# Nanobody mutations against a precorrin-2 dehydrogenase family protein

The target is a precorrin-2 dehydrogenase/sirohydrochlorin ferrochelatase family protein from *Thiomicrorhabdus chilensis*, possibly a single domain of it.

Target sequence: MEHLPILVNLKGKHCLVVGGGEEAANKADLLIRAGAILTVIAPHMSEAMRKHLSAGHIVWDIEQFSAEAMSHVPRPCFVVSVAENASINRAVARYCQQHHILVSLLGEREQSNFLFFNED

Starting nanobody, numbered sequentially along the chain: QVQLVESGGGLVQPGGRLRLSCAASGFTFSDFFFQWYRQSPGTERELVAAISNKKGLTDYGDSVKGRFTISRDNAKTTVYLEMNSLKPEDTATYYCSANVGGVFYWGRGTQVTVSS

Here is the predicted structure of the unmutated complex.
């Protein structure tokens, strides 16, 4: 067994999404429905993500991801990176490794600590 | 204790200009991200503009891009929305919002009415 399936209670827990596109909005929807307190770091957002923002379900830090951007983000229990730029995903991975934070990186199965269930 | 007070709304003709202000108090202003939202009766709240706590990064709703400009003055602890080429569809209550550390704060809103 390469991965251990678990059920995680995210109600009231801080989570971070890096990226503002359609895939980021899909992951944000899952985390919002799980009751997470969600921050999104992205320099711009798709219409789907803006709907989450307008509904009051996310906090938007409008900026590029960096280690410095994390100074204003409550320590997340999970990070999900859906950035289109591979260098951003690598920076997220390095930050999470250094700070012992579980990360899921879209398209980077080998560098991810967890995967979303039914994401084959 | 965080307070956001909007001002500068009013009645203006199509093609006109307005400048909205959001005076902020009760926190370290330079740490906060700011947004302007608007809402007309019977519609969902809509993001108008956003500005980072760091220099130069802004974003706008598609319907206002090129006509509205968000800015901030850290010394005056005030966020601005410069509104140019106003259209009747810009008629709404405009709200200032601030966030840091996962927490949102809202102002009470200021009315903008664009009619001939």
């Amino acid at each position: 067994m390469e991965h251990l399936p678990i059920l995680v209670n995210l109600k009231g827990k801080h989570c971070l999404v890096v990226g503002g596109g359609e895939e980021a909005a899909n992951k944000a929807d899952l985390l919002i429905r799980a009751g997470a307190i969600l921050t999104v770091i992205a320099p711009h957002m798709s219409e789907a993500m803006r709907k989450h923002l307008s509904a009051g379900h996310i906090v938007w830090d409008i900026e590029q991801f960096s280690a410095e951007a994390m100074s204003h983000v409550p320590r997340p229990c999970f990070v999900v990176s859906v950035a289109e730029n591979a260098s951003i995903n690598r920076a997220v991975a390095r930050y999470c490794q250094q700070h012992h934070i579980l990360v899921s990186l879209l398209g980077e199965r080998e560098q991810s600590n967890f995967l979303f269930f039914n994401e084959d | 204790q965080v307070q956001l007070v909007e001002s500068g709304g009013g009645l203006v003709q199509p093609g006109g200009r307005l400048r909205l202000s959001c005076a902020a108090s009760g926190f370290t202003f330079s740490d906060f991200f700011f947004q302007w939202y608007r809402q007309s009766p019977g519609t969902e709240r809509e993001l108008v503009a956003a500005i980072s706590n760091k220099k130069g990064l802004t974003d706008y709703g598609d319907s206002v891009k090129g006509r509205f400009t968000i800015s901030r003055d850290n010394a005056k602890t005030t966020v601005y929305l410069e509104m140019n080429s106003l259209k009747p569809e810009d008629t709404a209550t405009y709200y200032c919002s601030a966030n840091v550390g996962g927490v949102f704060y809202w102002g009470r809103g200021t009315q903008v009415t664009v009619s001939s």

All structures and binding effects described here are computed, and none has been measured.

## 1. G101N

G101N, in the binder's CDR3, is predicted to be strongly deleterious. Gly101 forms a backbone-to-backbone hydrogen bond with target His72. The mutant cannot be placed reliably on the target, so its contacts offer no explanation. The starting design remains the running best.

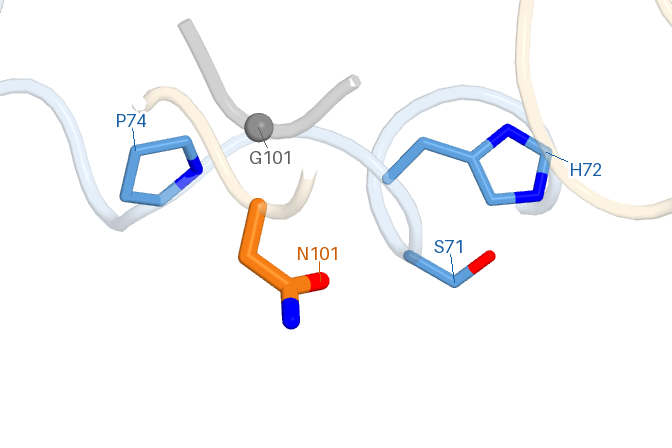
G101N near target Ser71, His72 and Pro74, with the old side chain in gray, the new in orange and target residues in blue. Each close-up shows one of several predicted models, with close polar atoms joined by dashes; the discussion ignores those that don't recur across predictions.

## 2. F33L and A50F

Combining F33L in CDR1 with A50F in CDR2 brings a large predicted loss. Binder Phe33 lies against target Asp61, Ile62 and Glu63, and binder Ala50 against target Trp60. The mutant has no dependable binding orientation. Shrinking the first side chain or enlarging the second could each spoil the fit along this stretch.

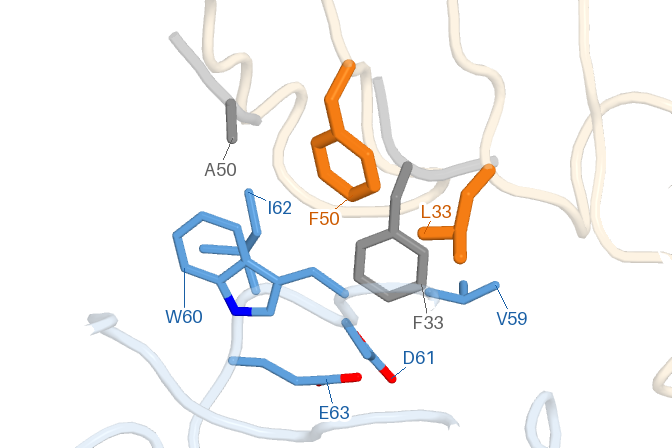
F33L and A50F beside target residues Val59 through Glu63.

## 3. V100H and G101N

With V100H and G101N together in CDR3, predicted binding is much stronger. His100 only grazes target His72, as valine did, and Asn101 keeps glycine's backbone bond to that residue. Framework Leu47 gains a backbone hydrogen bond to target Ser54.

Since G101N alone fared badly, its effect evidently depends on its neighbor, although the contacts do not show why. V100H is not tested alone. Both mutations enter the running best.

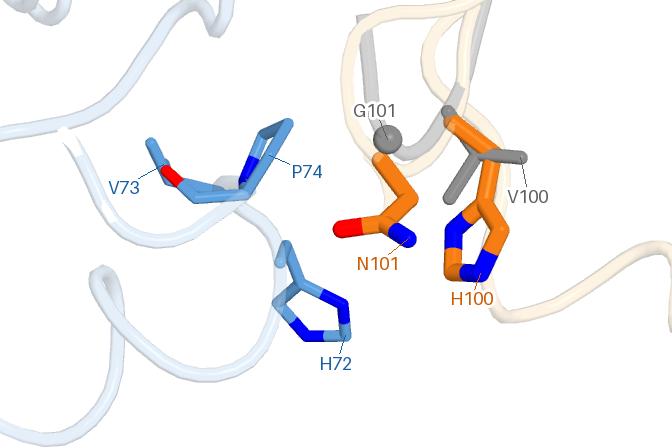
V100H and G101N beside target His72, Val73 and Pro74.

## 4. D31Y and S52A

The pairing of D31Y in CDR1 and S52A in CDR2 is predicted to be neutral. Tyr31 rests against target His72, which aspartate hardly reached, and Ala52 retains serine's contact with target Ile62. Binder His100 gains a hydrogen bond to target His72. The extra contact brings no net advantage, and neither mutation is kept.

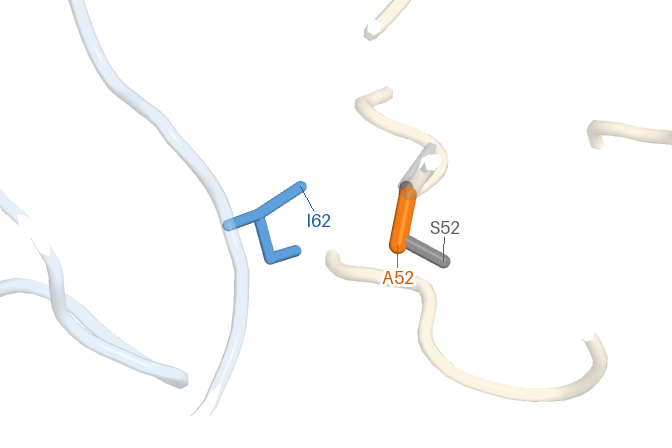
S52A beside target Ile62.

## 5. I51F and F104W

A mutant carrying I51F in CDR2 and F104W in CDR3 is far less likely to bind, by the model. In the running best, Ile51 just brushes target Ile62 and Phe104 makes no consistent contact with the target. No reliable complex emerges with the larger side chains. Either might disturb the nanobody's own packing, but their effects cannot be separated.

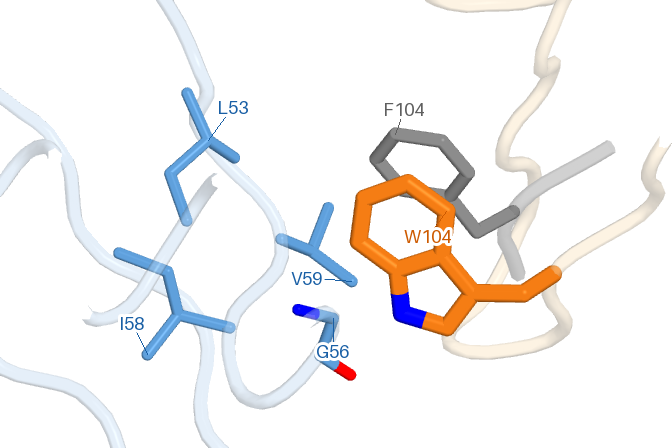
F104W near target Leu53, Gly56, Ile58 and Val59.

## 6. A50W

A50W is predicted to be very harmful. The methyl group of binder Ala50 meets target Trp60, and with an indole in its place the model finds no convincing complex. Together with the earlier Phe50 mutant, this suggests that there is too little room here for an aromatic ring.

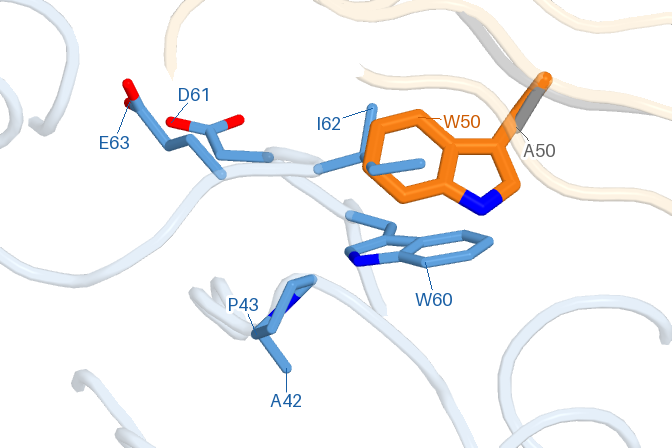
A50W, laid onto the earlier design's pose, near target Ala42, Pro43 and Trp60 through Glu63.

## 7. D31K and L57I

D31K in CDR1 and L57I in CDR2 give a predicted gain. Lys31, like aspartate, makes only glancing contact with target His72. Ile57 preserves leucine's hydrophobic contacts with target Pro43 and Ile62 but leaves Glu63, while binder His100 gains a hydrogen bond to target His72.

A positive charge may suit the nearby acidic target residues, although Lys31 forms no salt bridge and the credit cannot be divided. Both mutations are carried into the running best.

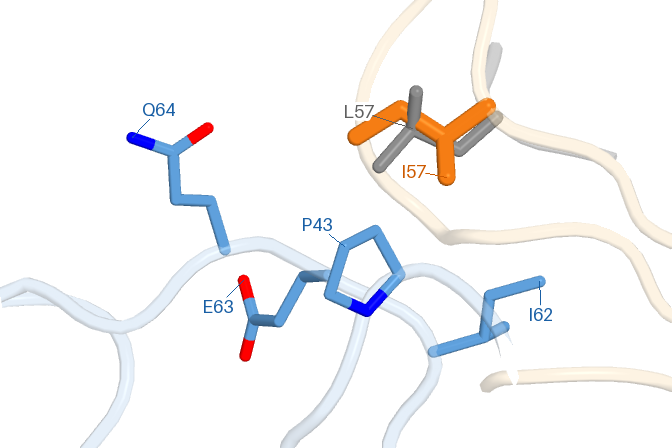
L57I beside target Pro43, Ile62, Glu63 and Gln64.

## 8. F33H

Predicted binding is weaker with F33H. Binder Phe33 spans target Asp61, Ile62, Glu63 and His72, whereas histidine reaches only Asp61 and Ile62. Binder Asn53 and His100 also lose their hydrogen bonds to target His72, and a new backbone bond from binder Thr58 to target His44 does not compensate. The smaller, more polar ring seems less able to bridge the target's strand and the His72 helix.

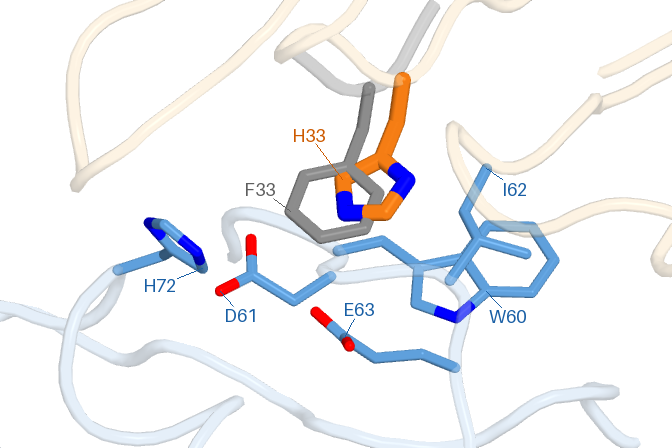
F33H beside target Trp60 through Glu63, and His72.

## 9. K54Y and N101M

Together, K54Y in CDR2 and N101M in CDR3 are predicted to be deleterious. Binder Lys54 forms salt bridges with target Glu63 and Glu68, which the uncharged tyrosine merely skims. Met101 keeps the backbone bond to target His72 and adds contact with His72, Val73 and Pro74. However, binder His100 loses its hold on target His72, and binder Ser52 its bond to the target Ile62 backbone. The lost polar interactions plausibly outweigh the added packing.

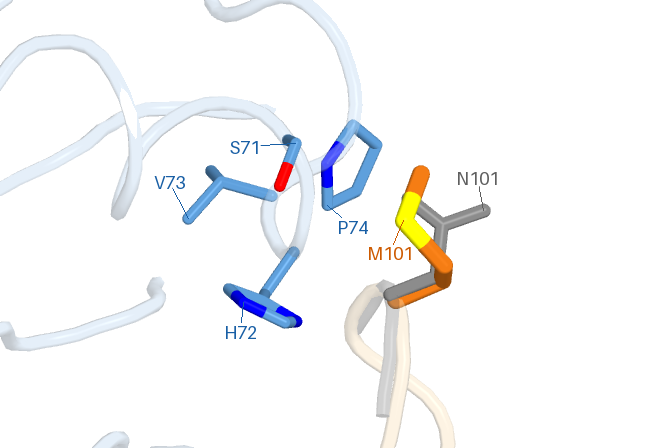
N101M beside target Ser71, His72, Val73 and Pro74.

## 10. N99T and N101R

A large predicted loss follows from N99T and N101R in CDR3. Binder Asn99 lies against target Val59 and hydrogen-bonds to the target's Trp60 backbone and Asp61. Threonine keeps only the Val59 contact, perhaps because its hydroxyl cannot match the amide's reach.

Arg101 still touches target His72 but trades the backbone bond there for a bond to the target Ser71 backbone. Binder His100 also disengages from target His72. Both positions surrender hydrogen bonds, so either could contribute.

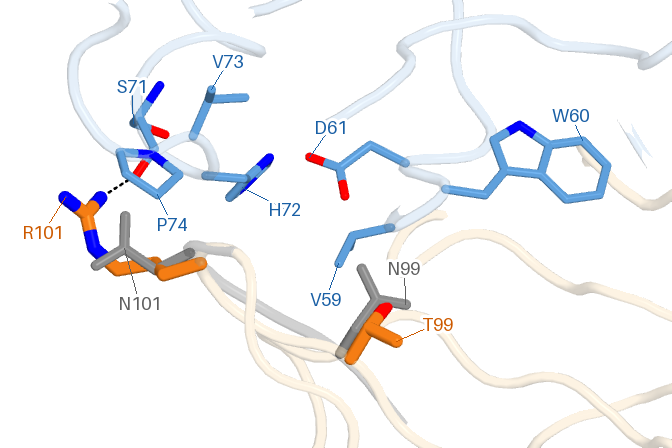
N99T and N101R beside target Val59 through Asp61 and Ser71 through Pro74.

## 11. N53T

N53T, in CDR2, is predicted to be harmful. Binder Asn53 hydrogen-bonds to target His72, while the shorter threonine only brushes His72 and Glu63. Binder Ala50 gains contact with target Ile62, but in this background that apparently does not make up for the missing bond.

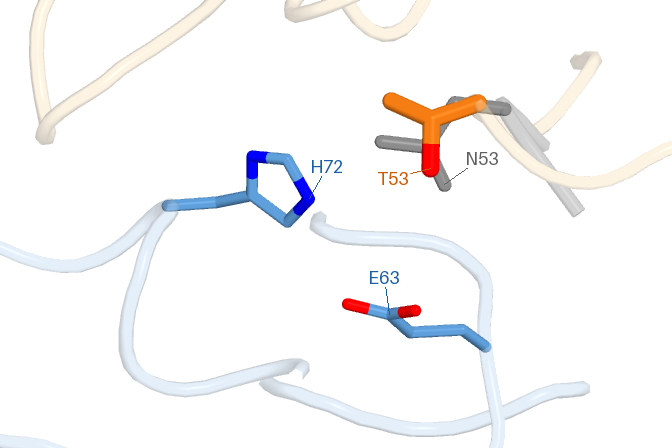
N53T near target Glu63 and His72.

## 12. F104Q

The F104Q mutant is more likely to bind, by the model. In the running best, binder Phe104 rests on target Val59, which glutamine scarcely contacts. Elsewhere, binder Ala50 gains contact with target Ile62. Removing the ring may let the nanobody settle more comfortably, though the contacts explain the gain only weakly. Gln104 joins the running best.

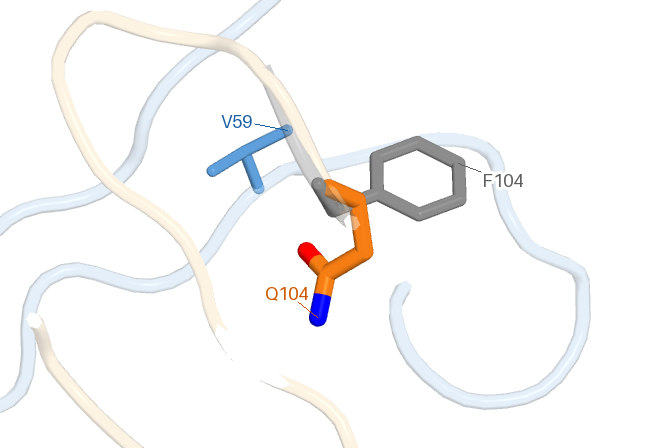
F104Q beside target Val59.

## 13. N99F and N101L

N99F with N101L is predicted to be strongly deleterious. Phe99 lies against target Val59 and Trp60 but cannot supply asparagine's side-chain hydrogen bonds. Leu101 touches target His72 without the former backbone bond or the contact with target Pro74.

The damage spreads: binder Lys54 loses its salt bridge to target Glu63, and binder Arg45 and His100 lose hydrogen bonds to target Ser54 and His72, respectively. Hydrophobic contact appears a poor substitute for this polar network.

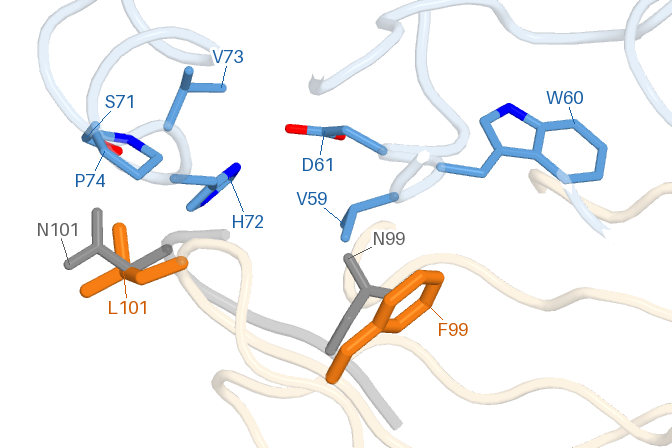
N99F and N101L beside target Val59 through Asp61 and Ser71 through Pro74.

## 14. D59W and N101I

For D59W in CDR2 with N101I in CDR3, predicted binding is weaker. Binder Asp59 forms a salt bridge with target Arg50, bonds to the target Met45 backbone and touches target His44 and Trp60. Tryptophan replaces these interactions with packing against target Arg50, Trp60 and Ile62.

Ile101 contacts target His14 and Pro74 but lacks the backbone bond to target His72. Framework Tyr37 and Leu47 also leave target Leu53. The loss may stem from either mutation, since each removes a polar anchor.

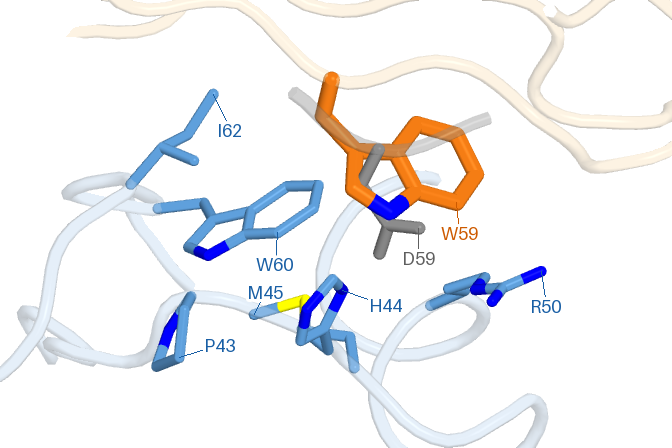
D59W beside target Pro43, His44, Met45, Arg50, Trp60 and Ile62.

## 15. K54Q and Q104W

K54Q and Q104W together produce a large predicted loss. Binder Gln54 has no lasting target contact, so the salt bridges to target Glu63 and Glu68 disappear. Trp104 covers target Leu53, Gly56 and Val59, far more than glutamine did, and binder Asp59 gains a hydrogen bond to target His44.

The missing charge and the added bulk are both suspects. Each featured in an earlier unfavorable mutant, but neither is tested alone.

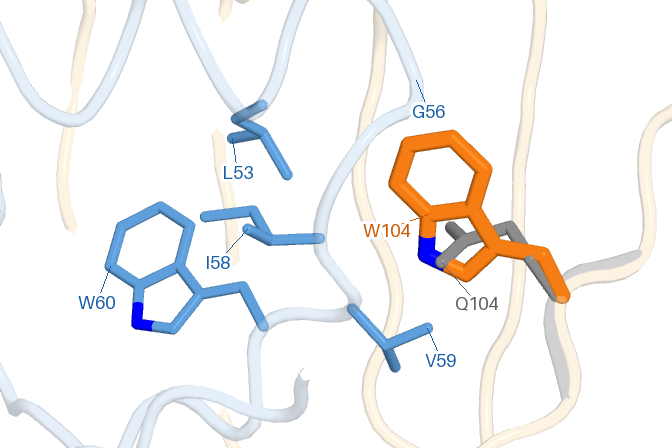
Q104W beside target Leu53, Gly56, Ile58, Val59 and Trp60.

## 16. H100Y and N101R

In CDR3, H100Y with N101R is predicted to be harmless, though no improvement. Tyr100 keeps histidine's packing against target His72 without its hydrogen bond, and binder Asn53 also loses its bond to that residue. Arg101 retains the backbone bond to target His72 and adds bonds to the backbone of target Ser71 and Val73, possibly offsetting those losses.

Arginine can therefore be accommodated here, which casts more suspicion on N99T in mutant 10. The running best is unchanged.

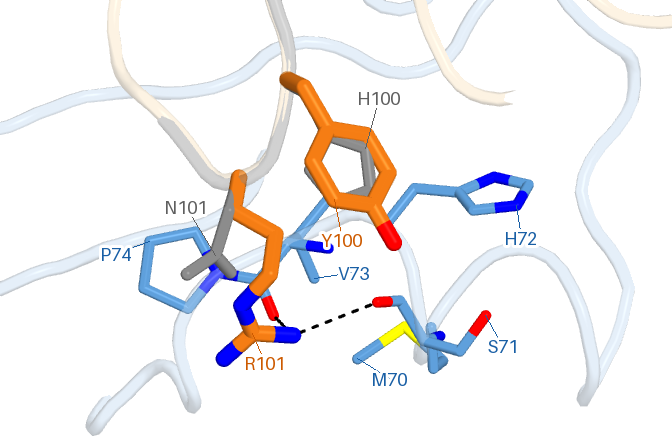
H100Y and N101R beside target Met70 through Pro74.

## 17. N53T and G56D

The CDR2 pair N53T and G56D is predicted to be neutral. Thr53 again gives up the hydrogen bond to target His72, and binder position 56 stays clear of the target as either residue. Binder Ser52, Lys54 and Asn99 each lose a polar interaction, while binder Leu47 and Ile57 gain contact with target Trp60 and Glu63, respectively.

The contacts do not explain why N53T now costs nothing overall. Either Asp56 or the Gln104 background might compensate. Neither new mutation is retained.

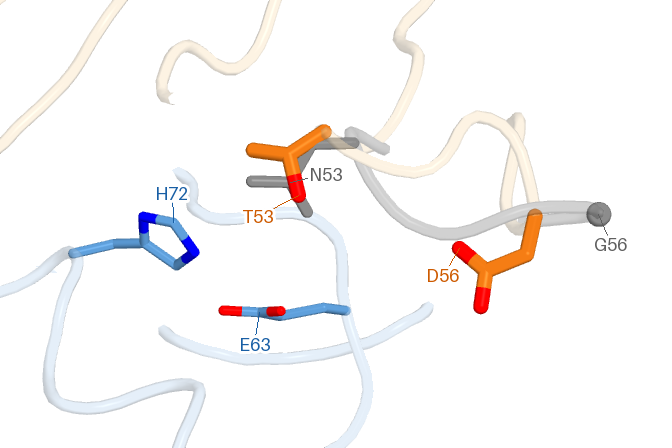
N53T and G56D with target Glu63 and His72.

## 18. F33I

F33I is predicted to be very harmful. Isoleucine keeps contact with target Asp61 and Ile62 but, like histidine, misses Glu63 and His72. Binder Ser52 loses its bond to the target Ile62 backbone, and binder Lys54 its salt bridge to target Glu63. New contacts, including a bond from binder Gln35 to the target Trp60 backbone, do not rescue it. Hydrophobicity alone seems insufficient without the breadth of the phenyl ring.

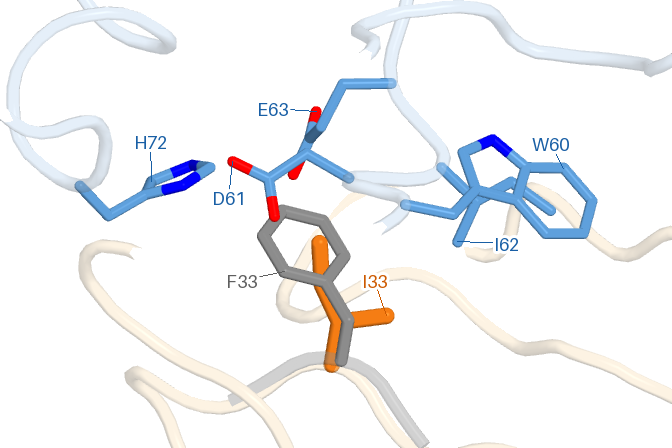
F33I beside target Trp60 through Glu63, and His72.

## The best design and what the target favors

The best design overall is mutant 12, which carries D31K, L57I, V100H, G101N and F104Q. Its interface is modelled with confidence, and its predicted binding is much stronger than that of the starting nanobody.

Final sequence: QVQLVESGGGLVQPGGRLRLSCAASGFTFSKFFFQWYRQSPGTERELVAAISNKKGITDYGDSVKGRFTISRDNAKTTVYLEMNSLKPEDTATYYCSANHNGVQYWGRGTQVTVSS

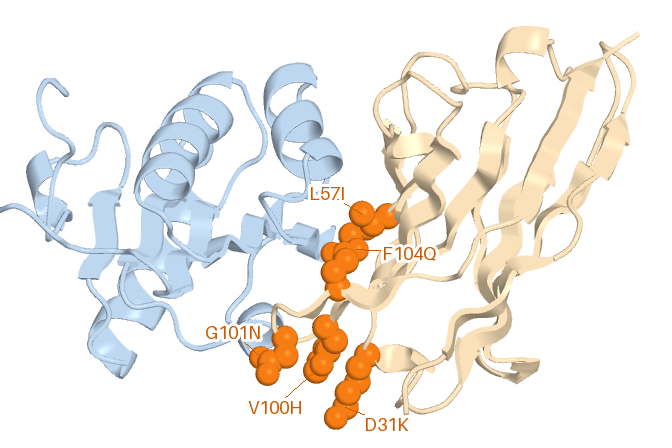
The whole final complex, with the target in pale blue, the binder in pale orange and side chains that differ from the start as orange spheres.

The predictions favor a close fit along the target's Val59 to Glu63 stretch. On the binder, this calls for phenylalanine at 33, which also reaches target His72, a small residue at 50 against target Trp60, and an aliphatic one at 57 against target Pro43 and Ile62. An asparagine at 99 supplies hydrogen bonds to the target's Trp60 backbone and Asp61.

Around this core, the model favors complementary charges: binder Lys54 for target Glu63 and Glu68, and binder Asp59 for target Arg50. The evidence for these, as for Asn99, comes from paired mutations. Framework Tyr37, Arg45 and Leu47 extend the interface onto target Leu53 and Ser54.

Target His72 gathers binder Lys31, Asn53, His100 and the backbone of Asn101. Positions 100 and 101 are best chosen together, with His/Asn and Tyr/Arg predicted to do about equally well. The value of Asn53 depends on context.

The predictions argue against smaller side chains at 33, aromatic bulk at 50, and trading salt bridges or hydrogen bonds for hydrophobic surface. At 104 they prefer glutamine to phenylalanine, even though it touches the target less.